Swapping residues in a nanobody against a Flavobacterium DUF5071 protein

The target was a DUF5071 domain-containing protein from Flavobacterium.

Target sequence: MRNELQNIFDLIPKEKGDYKRAKNLKNYNVAELKPIIPNLLEWIQDMNWPISGIVAEYLVDNFIEIENEIYPILITVDHIWKWNVINIFKDLIVDEKNIEIIKRIAKNPTEMEKSEELDLLCKEVVEKRKW

Starting nanobody, numbered sequentially along its chain: EVQLQASGGGLVQAGGSLRLSCAASRSIFGEYTTGWYRQAPGKQRELVASISSLGSIYYPDSVKGRFAISRDNAENTVYLQMNSLKPEDTAVYYCNTFKVGSGEFWGQGTQVTVSS

Predicted starting complex, target first:
Amino acid sequence: MRNELQNIFDLIPKEKGDYKRAKNLKNYNVAELKPIIPNLLEWIQDMNWPISGIVAEYLVDNFIEIENEIYPILITVDHIWKWNVINIFKDLIVDEKNIEIIKRIAKNPTEMEKSEELDLLCKEVVEKRKW
Amino acid sequence: EVQLQASGGGLVQAGGSLRLSCAASRSIFGEYTTGWYRQAPGKQRELVASISSLGSIYYPDSVKGRFAISRDNAENTVYLQMNSLKPEDTAVYYCNTFKVGSGEFWGQGTQVTVSS
């Protein structure tokens, strides 16, 4: 699948059952995929989708290189996406901007963050990571 | 479904500027990744700019510093500002939008011709 590539956006899985594209991600260095990392992160909006775990594994394996891309998600109103991102990467997050958001949710959550149990997840992360 | 209409193409001298518009039939750009592509005769279609749903922007080296993508969610429109145009920028330009897990839509092309 590396030959004939003219557009790196063709590497993004196109549908929920696109196992071929999802599994093919590992054949590329993350530096090559930088422009599509935001789209790969979209695949973890719903972990019930068949390929979301495969995409998440690639993102975990390359997290050092892509951590800057989670910040826009951590400040979104999509609390399920935010929950998934925090939970999947909780042991890997080191960027101060991201840590401060997690600490804020743990200590001063909004009403919506409480209703989605983001505050509970973030308290657990802060305790585990000793932030 | 979503209909996209690209406009703003035309004839311009080398070194000149054009602004392309991609108008959507309904409010989608805040949830979709939008890209501008071009295709010259006998060549493969290539991406020249993209903006993700959360605002992350990408340009290939061939246009970086000369092209700028922007979006106006209130107007349901994505723009491509093309500056310092060169004859090799001559192509039909297309806008594309997609959302992971949902769908992909293409606009009709708009011709850009850069004379030397």

All structures and changes in binding described here came from prediction, not from experiment.

Mutant 1. With the starting nanobody as the baseline, the swaps were Leu54 to Phe, Ser56 to Asp and Tyr58 to Phe in CDR2, and Lys99 to Arg in CDR3. Leu54 had rested against the target's Pro72, Ile73 and Trp81, Ser56 had grazed its Pro38 and Glu69, and Tyr58 had leaned on its Pro35. Lys99 had no lasting contact. The mutant was a far poorer predicted binder and could not be placed reliably on the target. Phe may have crowded the site that held Leu54, or Asp may have been repelled by the target's Glu69, but the swaps could not be judged separately.

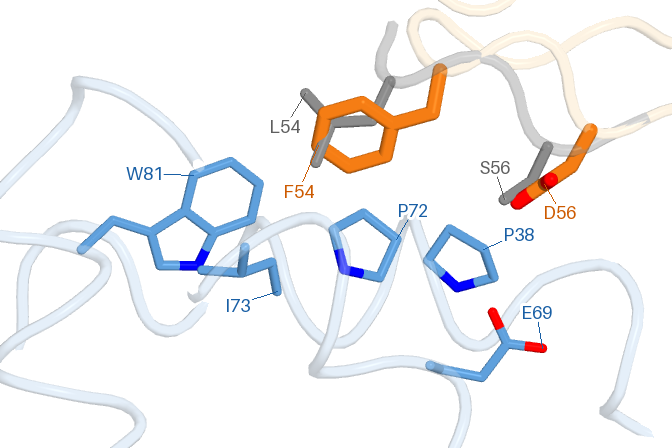
Leu54 to Phe and Ser56 to Asp near the target's Pro38, Glu69, Pro72, Ile73 and Trp81, with old side chains gray, new ones orange and target residues blue. Only one of the repeated predictions is pictured each time, with dashes for its possible hydrogen bonds; the text counts only contacts that most of the models share.

Mutant 2. The swaps were Thr33 to Ser in CDR1, Leu54 to Phe, Tyr58 to His, and Gly101 to Asp in CDR3. Thr33 had hydrogen-bonded to the target's Asn39, and Gly101 had brushed its Lys14, Lys16 and Trp43. Leu54 and Tyr58 had the nonpolar contacts just described. Predicted affinity fell steeply, and no dependable pose emerged. Phe54 was shared with the previous mutant, which made it a suspect without proving anything.

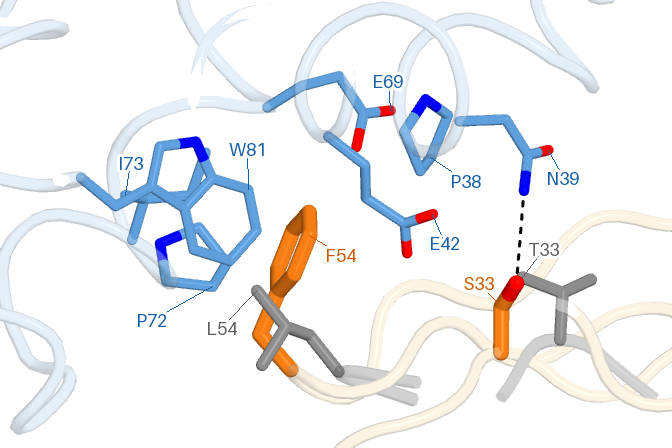
Leu54 to Phe and Thr33 to Ser, with target residues including Asn39, Glu42, Pro72, Ile73 and Trp81.

Mutant 3. This combined Leu54 to Ile, Ser56 to Thr, Phe98 to Trp and Glu104 to Asp. In CDR3, Phe98 had lain against the target's Phe9, Ile12 and Asn39, while Glu104 had no regular partner. Leu54 and Ser56 had the same neighbors as before. The mutant underperformed badly in silico, leaving its position on the target uncertain. Each swap kept the residue's chemical class, but branching and bulk also matter, and a change of shape may have spoiled the fit.

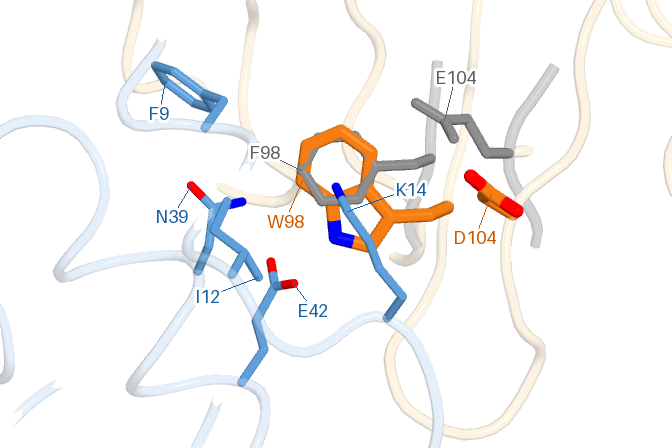
Phe98 to Trp and Glu104 to Asp beside the target's Phe9, Ile12, Lys14, Asn39 and Glu42.

Mutant 4. The only swap was Leu54 to Val, at the residue that met the target's Pro72, Ile73 and Trp81. The result was a poorer predicted binder. Val still touched Pro72 and Trp81 but no longer reached Ile73, while the binder's Ser52 settled against the target's Pro38. With the rest of the loop unchanged, the shorter side chain probably covered this hydrophobic patch less well.

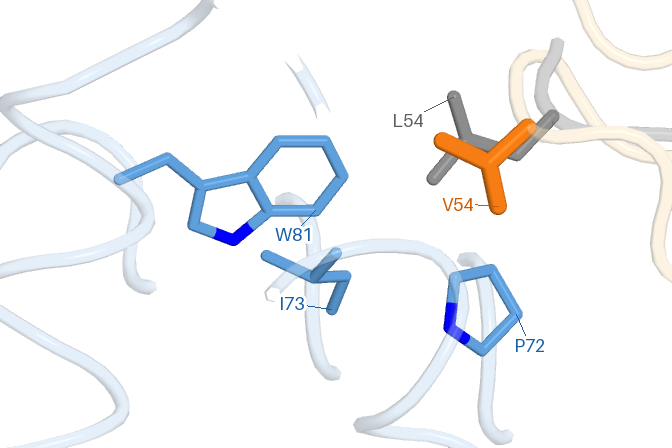
Leu54 to Val at the target's Pro72, Ile73 and Trp81.

Mutant 5. In CDR3, Val100 to Pro replaced a side chain that sat against the target's Glu42 and Trp43. Predicted affinity rose, and this mutant became the baseline. Pro kept those contacts and also reached the target's Trp49. The binder's Phe98 exchanged the target's Phe9, Ile12 and Asn39 for its Lys14 and Trp43. Proline rings often stack well on tryptophan, and they restrict the backbone, so the gain may have come from better packing, a steadier loop or both.

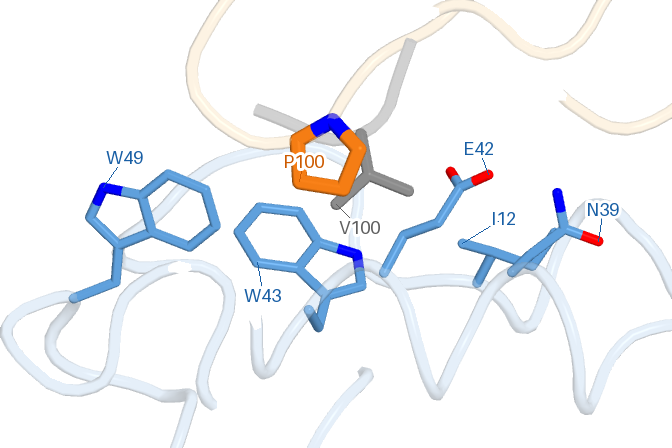
Val100 to Pro among the target's Ile12, Asn39, Glu42, Trp43 and Trp49.

Mutant 6. Next door, Gly101 to Val added a side chain where the baseline only skimmed the target's Lys16, Trp43 and Trp49. This was a much poorer predicted binder. Val pressed against Lys16 and Trp49, so the contacts alone did not explain the loss. Glycine can adopt backbone angles that are costly for other residues, and the loop may have needed that freedom after Pro100.

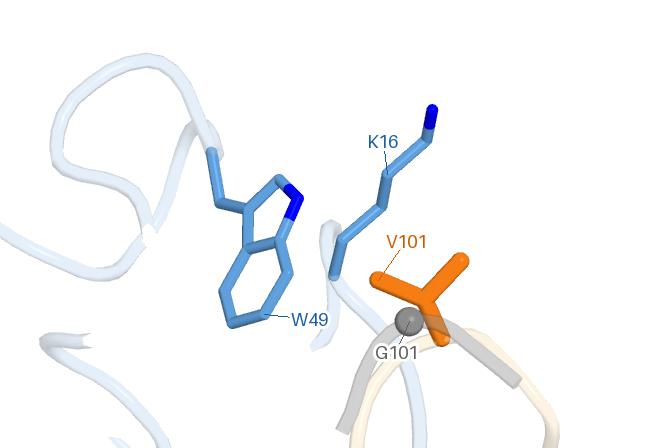
Gly101 to Val next to the target's Lys16 and Trp49.

Mutant 7. Tyr58 to Leu removed an aromatic ring that, in the current baseline, touched the target's Phe9 as well as Pro35. Predicted affinity fell sharply, and the complex had no trustworthy arrangement. With these neighbors in CDR2, the smaller Leu may have been unable to replace the ring's broad contact.

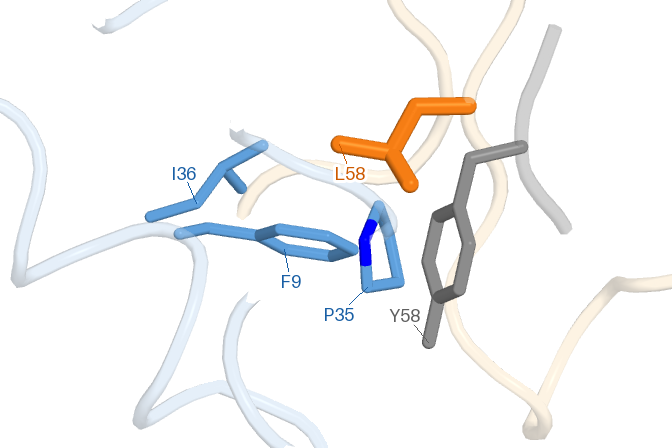
Tyr58 to Leu near the target's Phe9, Pro35 and Ile36.

Mutant 8. Phe29 to Leu and Glu31 to Phe in CDR1 came with Phe98 to Trp and Pro100 to Val. The CDR1 residues had no stable contacts. Phe98 had met the target's Lys14 and Trp43, and Pro100 its Glu42, Trp43 and Trp49. In silico, the mutant underperformed by a wide margin. The new CDR1 residues also stayed clear of the target, Trp98 lay against Phe9, Ile12 and Asn39, and Val100 lost Trp49. The binder's Ser53 also lost its hydrogen bond to the target's Glu42, and Tyr58 parted from Phe9. Undoing the proline probably contributed, though the other swaps may have too.

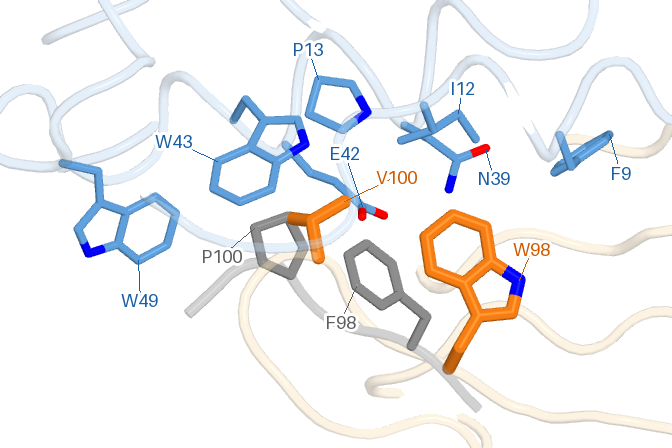
Pro100 to Val and Phe98 to Trp, with target residues including Phe9, Ile12, Asn39, Glu42, Trp43 and Trp49.

Mutant 9. Ser102 to Glu altered a CDR3 residue with no consistent target contact. Predicted affinity was essentially unchanged, and the swap was not kept. Glu found no partner either, suggesting that the added charge faced solvent.

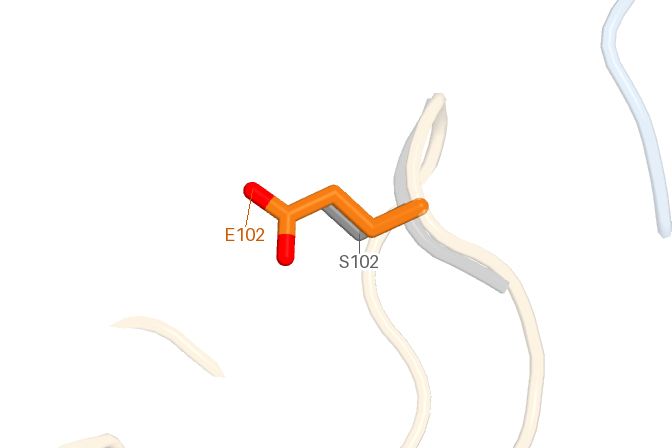
Ser102 to Glu, with no target residue close enough to be drawn.

Mutant 10. Thr33 to Gly removed the side chain from a residue that hydrogen-bonded to the target's Asn39. The mutant was a far poorer predicted binder. Gly made no lasting contact, and a new salt bridge between the binder's Glu104 and the target's Lys14 did not compensate. The swap probably cost a useful polar contact and may also have loosened the backbone.

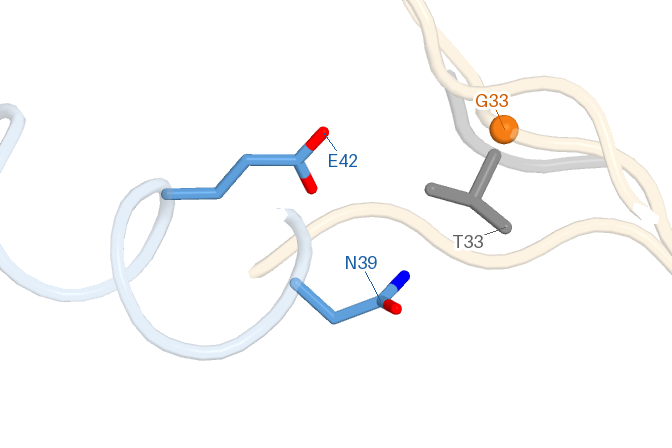
Thr33 to Gly near the target's Asn39 and Glu42.

Mutant 11. The swaps were Ser53 to Arg, Leu54 to Ala, Tyr58 to Lys and Gly101 to His. Ser53 had hydrogen-bonded to the target's Glu42, Leu54 had covered its Pro72, Ile73 and Trp81, Tyr58 had met its Phe9 and Pro35, and Gly101 had skimmed its Lys16, Trp43 and Trp49. Predicted affinity fell a long way, with no credible pose. Ala offers little hydrophobic surface and Lys brings charge to a nonpolar patch, but these were only some of the possible causes.

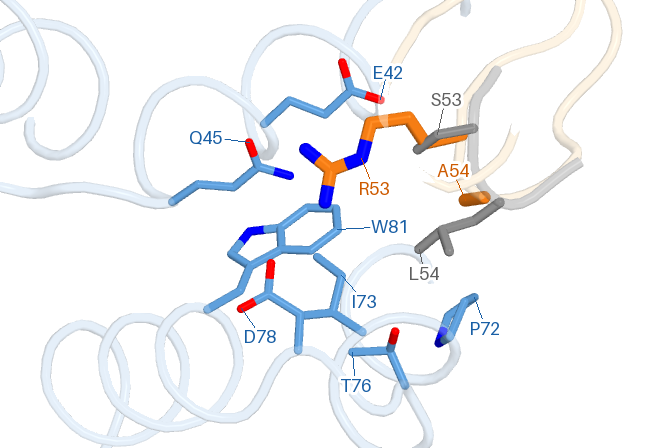
Leu54 to Ala and Ser53 to Arg, laid onto the baseline's pose, with target residues including Glu42, Gln45, Pro72, Ile73 and Trp81.

Mutant 12. Gly101 to Ile was tried alone, at the residue lying lightly against the target's Lys16, Trp43 and Trp49. It greatly underperformed the baseline in silico and gave no reliable pose. Like Val, Ile branches close to the backbone, so the result again suggested that this position needed flexibility or had little room.

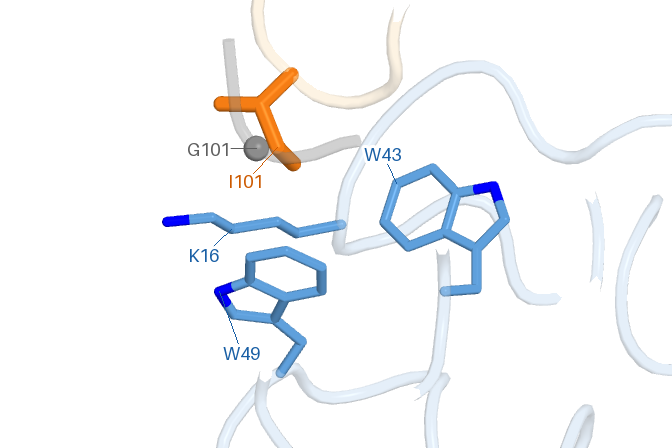
Gly101 to Ile beside the target's Lys16, Trp43 and Trp49.

Mutant 13. CDR2 received Ser52 to Arg, Ser53 to Thr, Leu54 to Val and Tyr58 to Leu. Ser52 had only grazed the target's Pro38, and Ser53 had hydrogen-bonded to its Glu42. Leu54 had covered its Pro72, Ile73 and Trp81, and Tyr58 its Phe9 and Pro35. This mutant was a better predicted binder and became the baseline. Arg52 lay along Pro38 and Asn39, hydrogen-bonding to Asn39 and the backbone of Pro35. Thr53 nestled against Glu42 and bonded to it through both side chain and backbone. Val54 reached Ile73 as well as Pro72 and Trp81, while Leu58 added the target's Leu5 to Phe9 and Pro35. In the binder's framework, Leu47 and Pro60 also met Leu5, and Leu47 gained a backbone hydrogen bond to the target's Gln6. The binder's Thr33 traded Asn39 for Glu42, and Ser56 drew away from Pro38. Val54 and Leu58 had each lowered predicted affinity alone, so the new polar contacts may have reseated the loop in a way that suited smaller side chains. No single swap could take the credit.

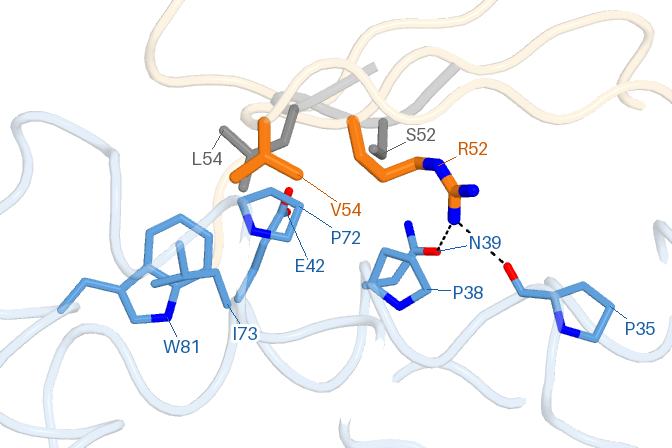
Leu54 to Val and Ser52 to Arg with the target's Pro35, Pro38, Asn39, Glu42, Pro72, Ile73 and Trp81.

Mutant 14. The swaps were Thr33 to Val, Ser50 to Gly, Leu58 to Ile and Phe98 to Asp. Thr33 had bonded to the target's Glu42, Ser50 had touched its Phe9, Leu58 had spanned its Leu5, Phe9 and Pro35, and Phe98 had met its Lys14 and Trp43. Predicted affinity fell heavily, and the pose was unresolved. Val lacks threonine's hydroxyl and Asp cannot reproduce aromatic packing, so either might have contributed.

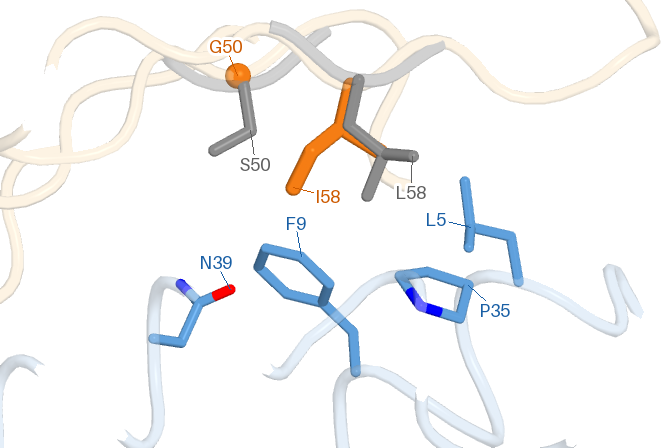
Leu58 to Ile and Ser50 to Gly, laid onto the baseline's pose, near the target's Leu5, Phe9, Pro35 and Asn39.

Mutant 15. This joined Thr33 to Ile, Ser50 to Gly, Thr53 to Val and Phe98 to Ala. Both threonines had hydrogen-bonded to the target's Glu42, while Ser50 had touched its Phe9 and Phe98 its Lys14 and Trp43. The outcome was a much poorer predicted binder with no convincing placement. Surrounding the Glu42 carboxylate with nonpolar groups was a plausible cause, as was the packing removed at binder positions 50 and 98.

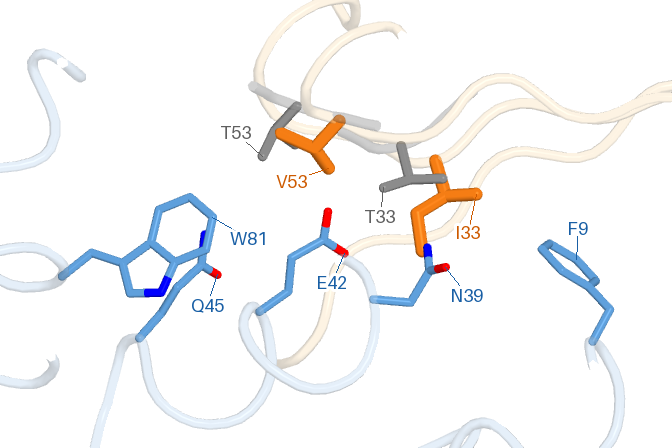
Thr53 to Val and Thr33 to Ile near the target's Phe9, Asn39, Glu42, Gln45 and Trp81.

The best design was mutant 13, carrying Ser52 to Arg, Ser53 to Thr, Leu54 to Val, Tyr58 to Leu and Val100 to Pro. It far outperformed the starting nanobody in silico, although its interface was predicted with only moderate confidence.

Final sequence: EVQLQASGGGLVQAGGSLRLSCAASRSIFGEYTTGWYRQAPGKQRELVASIRTVGSILYPDSVKGRFAISRDNAENTVYLQMNSLKPEDTAVYYCNTFKPGSGEFWGQGTQVTVSS

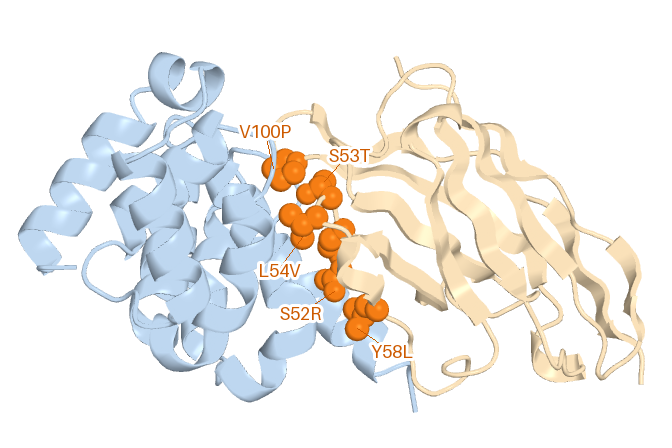
The whole final complex, with the target pale blue, the binder pale orange and side chains that differ from the start as orange spheres.

The predictions favored hydrogen-bonding groups facing the target's Asn39 and Glu42, supplied by the binder's Thr33, Arg52 and Thr53, with nonpolar packing around them. Binder position 54 suited an aliphatic side chain against Pro72, Ile73 and Trp81. Leu47, Ser50, Leu58 and Pro60 together covered the target's Leu5, Phe9 and Pro35. In CDR3, the preferred arrangement put Phe98 against the target's Lys14 and Trp43, Pro100 against its Trp43 and Trp49, and Gly at 101.

The predictions argued most directly against branched side chains at binder position 101, removing the side chain at 33, and shrinking 54 or 58 in isolation. Phe at 54 and replacements for Phe98 were also disfavored, though only ever in combination with other swaps. CDR2 appeared to work as a unit, so its side chains are best chosen together.